User: The target is a LytTR family transcriptional regulator DNA-binding domain-containing protein from Erythrobacteraceae.

Target sequence: MMTPQRVRVIICLSFDCRAEPAEVDSFKSTLLADPKVRHAVEVSGAYDFMAEAVLSSMSAYQDFVQSLSEPLAKLVTRHEESFICKRFVRHRVEDTAIWVPAPQGYKRVDTRDIDKVSAEGDYMRIYSRGDSWLVHATMRSLEHRLNPDHFIRLNRSVIVRLSFIDFFVHEGRRWLVQLCDGTCERVSRTHVAQVCSALRFTSSIRERASPKP

Starting minibinder: HNFYYYMAMQMYQNMSPEEQEAAIEYAKDFLEEVDEEEEGGEEIDGAELELADFLTMFLIAANDYNANQ

Predicted starting complex, target first:
Amino acid sequence: MMTPQRVRVIICLSFDCRAEPAEVDSFKSTLLADPKVRHAVEVSGAYDFMAEAVLSSMSAYQDFVQSLSEPLAKLVTRHEESFICKRFVRHRVEDTAIWVPAPQGYKRVDTRDIDKVSAEGDYMRIYSRGDSWLVHATMRSLEHRLNPDHFIRLNRSVIVRLSFIDFFVHEGRRWLVQLCDGTCERVSRTHVAQVCSALRFTSSIRERASPKP
Amino acid sequence: HNFYYYMAMQMYQNMSPEEQEAAIEYAKDFLEEVDEEEEGGEEIDGAELELADFLTMFLIAANDYNANQ
């Protein structure tokens, strides 16, 4: 699930060959120490160095760029900042399986077969193909292990596969999903916008949101 | 609540980028508090619930707008 207000930028730099190597190294170290910088590489070609930064807002981006103005002017002959409009990633960030306890060991559950995860006390119940198993894990840790393109959190207690959602409705003051097994789950208010975006309800709402002048 | 969505879209697109980020952060924080109160079984003021309904639509509208930039 993307957060539309975030700014992701690739910063490309060519260092001045006359700059002091120690100052260039110090600048690189300062960038790499900043938690807003996700990673960087030294490259050959038109640039020498590339870094990816993630910032919480456009104003945070402006502050970040301002903070770099002096070393950029002193050490860099060429720089370019490109906003990332769309990322194409190979999804290797998720596990392909979750191992659940069984009487004499552990059973492999393929994440592609998981329909839902729900909280039960200190345990999480994993549902797959009509069966279920308990694991000792946090909701957050399981959320990180599941592909966000296929799974979405509905509330503090429930993650579901998007294709397992049969209906998404607004009834009274509550937002509910009905799952393909006939059960209903509440969508907490903080998650409604994400669910709408994932299910593309925004297209229908947007068609009604632009009245003619 | 189509009216709330329409209002929110008008407000959002007229905000500066800094105002947009602040409004989204406020809405998320407010809705998180309301979610906690509901889970705790607390009785919630009708005006607070009405604001929560608006802010829910506000976040939907903001996501819509940002996705189409």

Advisor: Every structure and outcome here is a computational prediction, with no assay behind it.

User: What does Tyr6→Phe/Glu21→Trp/Glu36→Leu/Leu49→Ile do to the binder?

Advisor: It is expected to hurt, so the starting design remains the current lead. On helix 2, Leu36 cannot keep glutamate's salt bridge to target Arg156. On helix 3, Ile49 still rests against target Arg173 but loses the backbone hydrogen bond to it. Positions 6 and 21 make no lasting contact before or after. The binder shifts, bringing its Tyr5 against target Ser203, apparently too little compensation.

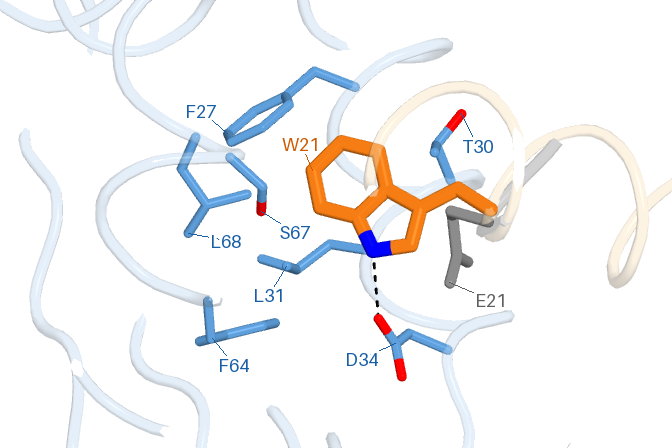
Glu21→Trp is shown with target residues including Phe27, Leu31 and Phe64, with the old side chain gray, the new one orange and the target blue. These views use one predicted model apiece and draw its polar contacts as dashes; the discussion ignores those that don't recur across predictions.

User: What about Glu38→Asp/Glu39→Leu/Leu59→Glu/Ile60→Gln?

Advisor: This mutant is expected to hurt badly. In the current lead, Glu38 and Glu39 on helix 2 pair with target Arg189 and Arg156, respectively. On helix 3, Ile60 nestles among target Trp175, Val192, Ala193 and Cys196, while Leu59 grazes that alanine. The mutant cannot be placed reliably, but losing a charge pair and making a hydrophobic contact polar are plausible causes.

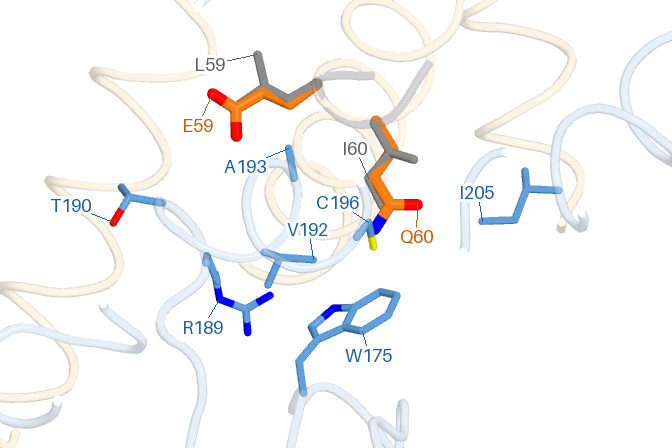
Ile60→Gln/Leu59→Glu is overlaid on the earlier pose, with target Trp175, Val192, Ala193 and Cys196.

User: And Glu38→Met/Leu59→Val?

Advisor: Expect it to hurt severely, leaving no dependable binding arrangement. Methionine cannot replace the salt bridge to target Arg189, and valine, at a position that only skimmed target Ala193, suits helices less well than leucine. Either could contribute.

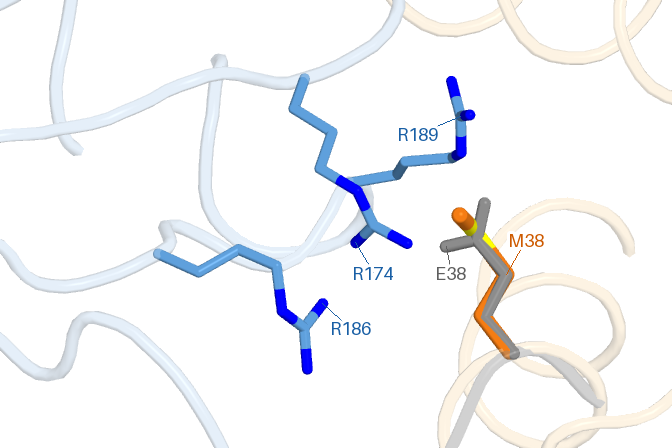
Glu38→Met is laid onto the earlier pose beside target Arg174, Arg186 and Arg189.

User: How does Leu31→Arg/Glu36→Ala/Ala52→Pro/Asn66→Asp fare?

Advisor: It is expected to hurt greatly, and its placement is uncertain. Binder Leu31 on helix 2 and Ala52 on helix 3 originally lie against target Arg189. An arginine could repel that residue, and proline probably distorts the helix. Ala36 also forfeits the pairing with target Arg156, while Asn66 has no stable contact to lose.

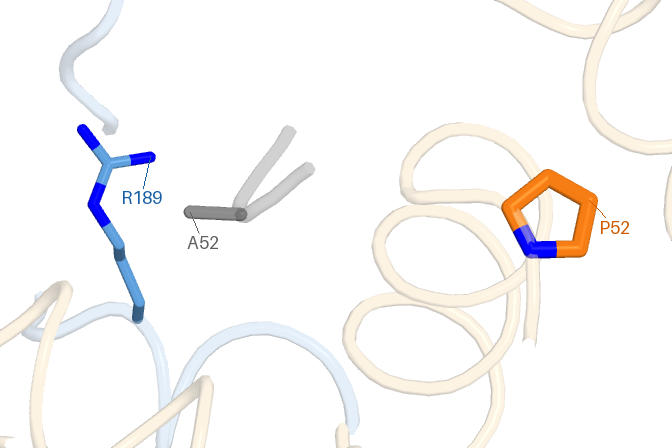
Ala52→Pro appears on the earlier pose with target Arg189.

User: What happens with Asp35→Tyr/Asp53→Gln?

Advisor: These swaps are expected to hurt heavily. Asp35 on helix 2 hydrogen-bonds to the target backbone at Arg189 and Thr190, and to the threonine side chain. Asp53 on helix 3 bridges target Arg173 and Arg189. No trustworthy pose emerges, suggesting that bulky tyrosine, neutral glutamine or both are poor substitutes for these compact acids.

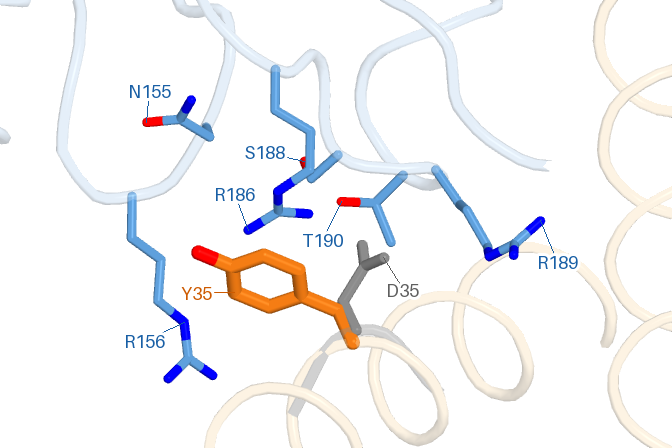
Asp35→Tyr is superimposed on the earlier pose near target Ser188, Arg189 and Thr190.

User: And Ala52→Thr/Asp64→Leu?

Advisor: The pair is expected to hurt sharply, with the binder's position unresolved. Branched threonine may crowd the spot where alanine meets target Arg189. Asp64, further along helix 3, has no steady partner, so contacts cannot explain any part it plays.

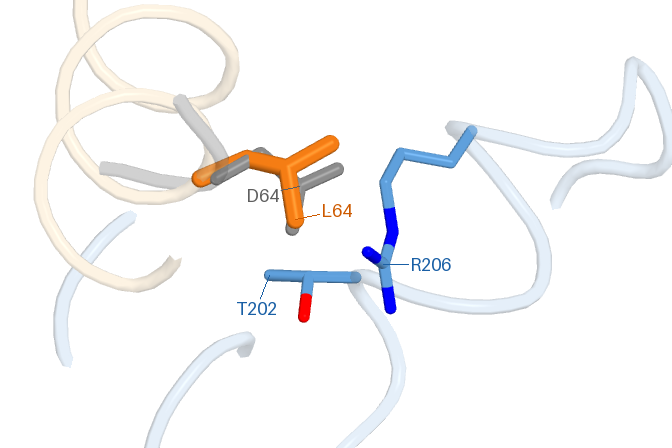
Asp64→Leu is shown with target Thr202 and Arg206.

User: What about Glu39→Asp/Glu50→Asp?

Advisor: This mutant is expected to help, and it becomes the current lead. Asp39 keeps the salt bridge to target Arg156 and adds one to target Arg186. Asp50 on helix 3 retains its pairing with target Arg173. The shorter acid at 39 may fit better between the arginines, though neither swap is tested alone.

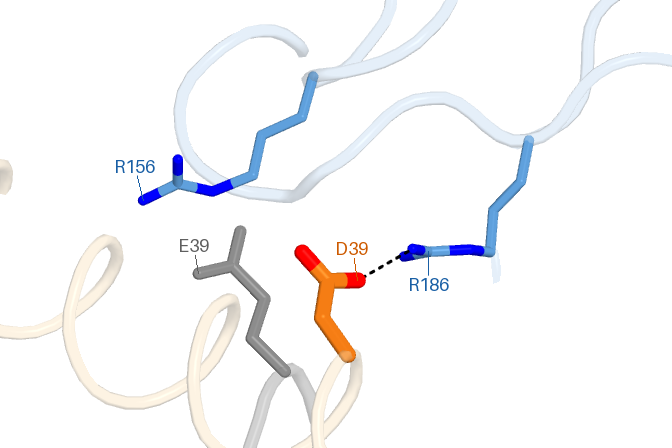
Glu39→Asp is shown with target Arg156 and Arg186.

User: How does Leu49→Lys/Asp50→Glu compare?

Advisor: It is expected to hurt. The pose moves, although Lys49 still lies against target Arg173 and the restored Glu50 still pairs with it. A positive charge beside that arginine may be unfavorable, but undoing Asp50 could matter too.

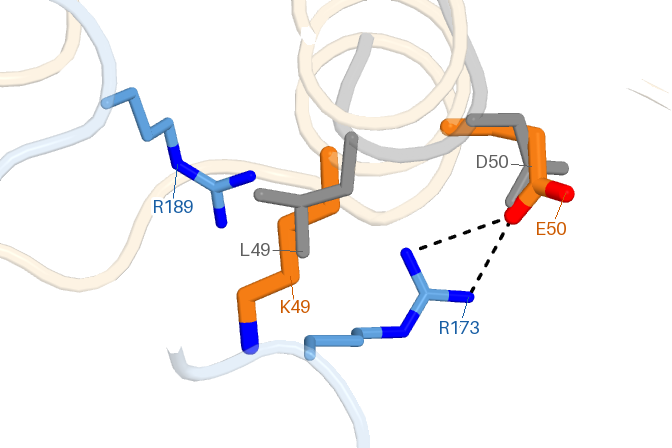
Leu49→Lys/Asp50→Glu appears with target Arg173 and Arg189.

User: And Val34→Asp/Asp39→Gln?

Advisor: Expect this to hurt a great deal, with no reliable pose. Neutral glutamine cannot sustain the salt bridges to target Arg156 and Arg186. Val34 only brushes target Arg189, so an aspartate there might instead disturb the binder's own packing around helix 2.

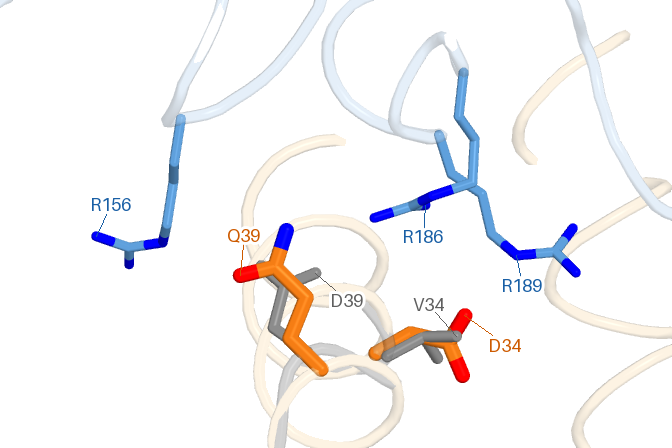
Asp39→Gln/Val34→Asp is overlaid on the earlier pose with target Arg156, Arg186 and Arg189.

User: What does His1→Ser/Lys28→Met/Gly46→Glu/Asn68→Ala do?

Advisor: It is expected to help, and all four swaps enter the current lead. Glu46 on helix 3 turns a glancing contact with target Arg173 into a salt bridge. Met28 on helix 2 settles against target Thr190, which lysine hardly reached, while binder Leu31 loses its packing there. Ser1 gives up a faint contact with target His170, and position 68 stays unengaged. The new charge pair and methionine packing are the likeliest contributors.

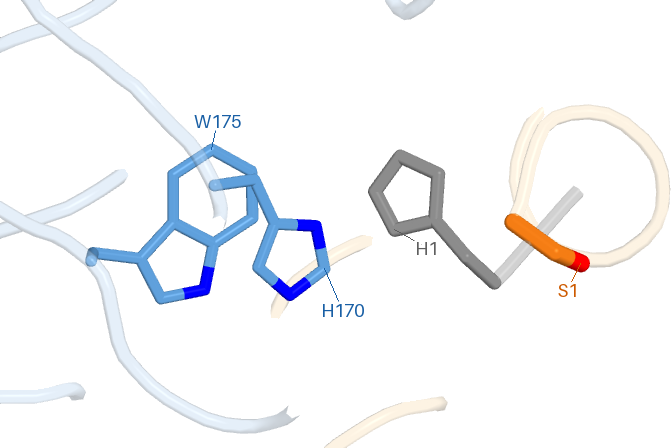
His1→Ser is shown with target His170 and Trp175.

User: What about Asn2→Gln/Asn66→Asp?

Advisor: Little change is expected, and the current lead stays. Position 2 on helix 1 trades slight contacts with target Ser203 and Ser204 for one with target Glu207. Position 66 on helix 3 remains without a partner.

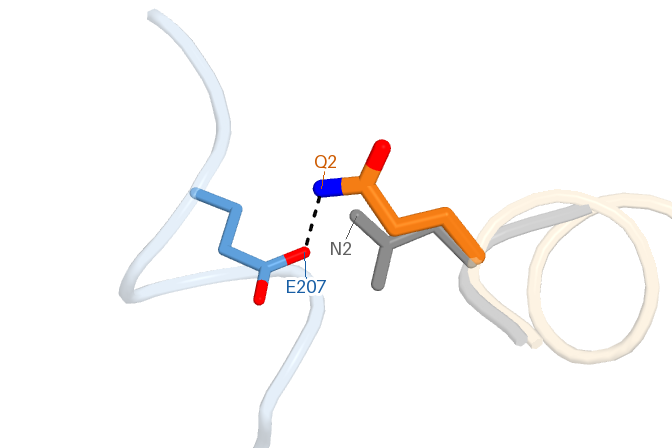
Asn2→Gln is drawn with target Glu207.

User: How about Val34→Tyr/Glu46→Val/Asp53→Tyr/Ile60→Leu?

Advisor: This combination is expected to hurt badly. The salt bridges from positions 46 and 53 vanish, and Leu60 keeps only target Cys196 from isoleucine's hydrophobic patch. As the binder shifts, its Asp35, Asp39 and Leu49 lose polar links to target Thr190, Arg156 and Arg173, respectively. Tyr34 gains packing against target Arg189, and Tyr53 against target His170 and Trp175, but these aromatic contacts seem a poor exchange.

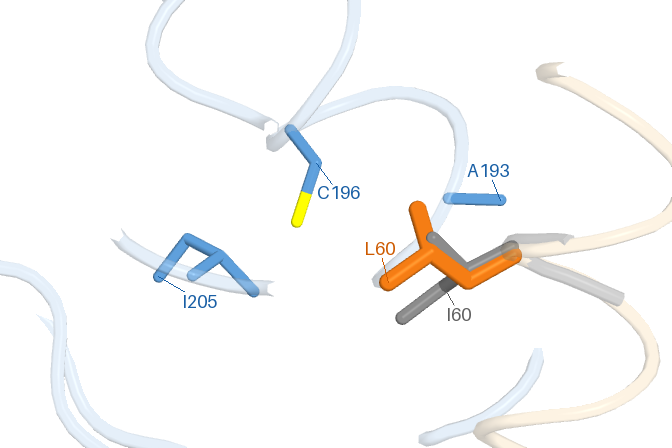
Ile60→Leu is shown with target Ala193, Cys196 and Ile205.

User: And Leu49→Arg/Leu59→Tyr?

Advisor: Together they are expected to hurt severely. In a shifted pose, Tyr59 makes fuller contact with target Ala193. Arg49, however, loses the backbone hydrogen bond to target Arg173 and puts positive charge near both it and target Arg189. Repulsion is a reasonable inference, consistent with the earlier lysine mutant.

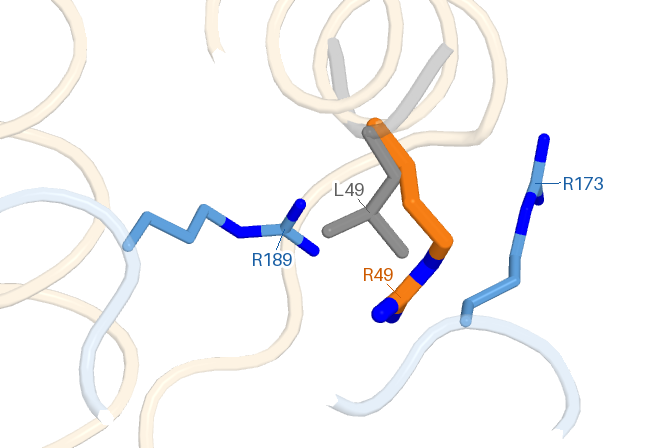
Leu49→Arg appears beside target Arg173 and Arg189.

User: What happens with Tyr5→Trp/Glu36→Asn/Glu46→Ile/Asp53→Ala?

Advisor: It is expected to hurt greatly. Ile46 touches target Arg173 without pairing charges, and Ala53 loses both of aspartate's salt bridges. Binder Leu49 also loses its backbone hydrogen bond, and Ala52 its packing. Position 5 on helix 1 moves from target Ser203 to Arg206. Asn36 gains a hydrogen bond to target Arg156, and binder Asp35 and Glu38 gain salt bridges to target Arg189 and Arg174, respectively. These gains apparently cannot replace the helix 3 acids.

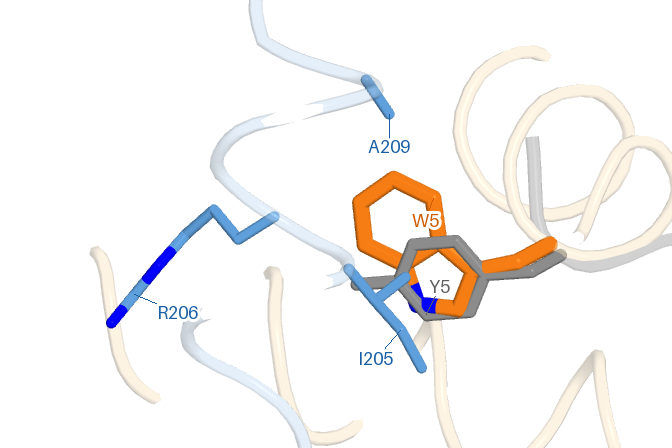
Tyr5→Trp is shown with target Ile205, Arg206 and Ala209.

User: And Asn2→Gln/Glu21→Arg?

Advisor: This is expected to make no real difference, so neither swap is kept. Gln2 drops the faint contacts with target Ser203 and Ser204, and position 21 on helix 2 has no lasting contact with either charge.

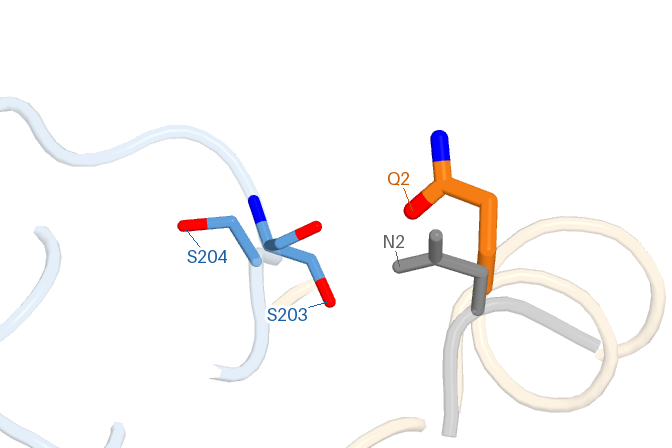
Asn2→Gln is drawn with target Ser203 and Ser204.

User: What about Glu32→Ile/Leu49→Phe/Leu59→Ile/Ile60→Lys?

Advisor: Expect it to hurt heavily. Lys60 keeps target Cys196 and reaches target Ile205 and the Thr202 backbone, but leaves Trp175, Val192 and Ala193, a patch probably ill suited to its charge. The binder shifts, with Phe49 losing the backbone hydrogen bond and Asp53 the salt bridge to target Arg173. Positions 32 and 59 still only graze the target.

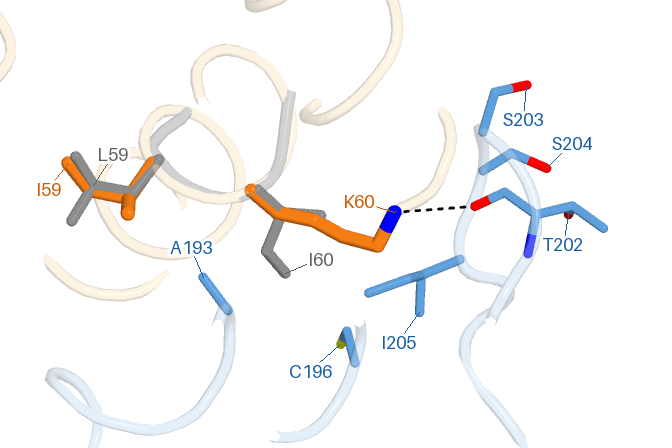
Ile60→Lys/Leu59→Ile is shown with target Ala193, Cys196, Thr202 and Ile205.

User: Which design comes out best, and what does this target want?

Advisor: The best carries Glu39→Asp/Glu50→Asp and His1→Ser/Lys28→Met/Gly46→Glu/Asn68→Ala. It is predicted to be far better than the start, with a confidently modelled interface.

Its sequence: SNFYYYMAMQMYQNMSPEEQEAAIEYAMDFLEEVDEEEDGGEEIDEAELDLADFLTMFLIAANDYNAAQ

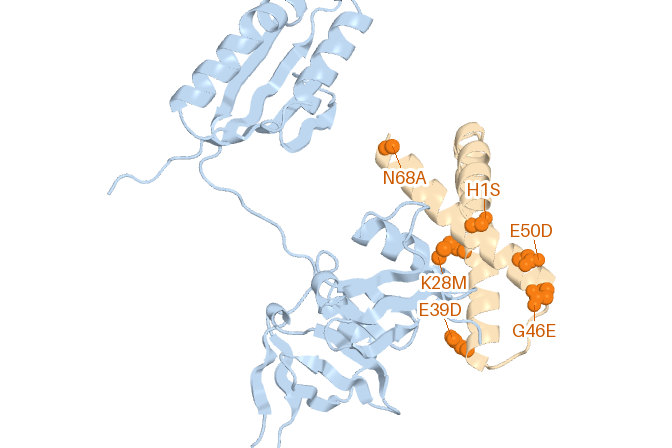
The whole complex shows the target in pale blue and the binder in pale orange, with side chains changed from the start as orange spheres.

The predictions favor acids facing the target's arginines: binder Asp39 toward Arg156 and Arg186, binder Glu46, Asp50 and Asp53 around Arg173, and binder Glu38 and Asp53 toward Arg189. They also favor a compact Asp35 hydrogen-bonding at target Arg189 and Thr190, and Asn63 doing so at target Ala193 and Ser197.

For packing, they favor Ile60 on the target's hydrophobic patch around Trp175, supported by binder Thr56 and Met57. Nonpolar Leu49 lies against target Arg173, Met28 against target Thr190, and Leu31 and a small Ala52 against target Arg189.

They disfavor neutralizing the central acids, positive charge near the target's arginines, polar side chains at binder position 60, and proline or branching at 52. Because every mutant combines swaps, these preferences for individual positions remain inferences.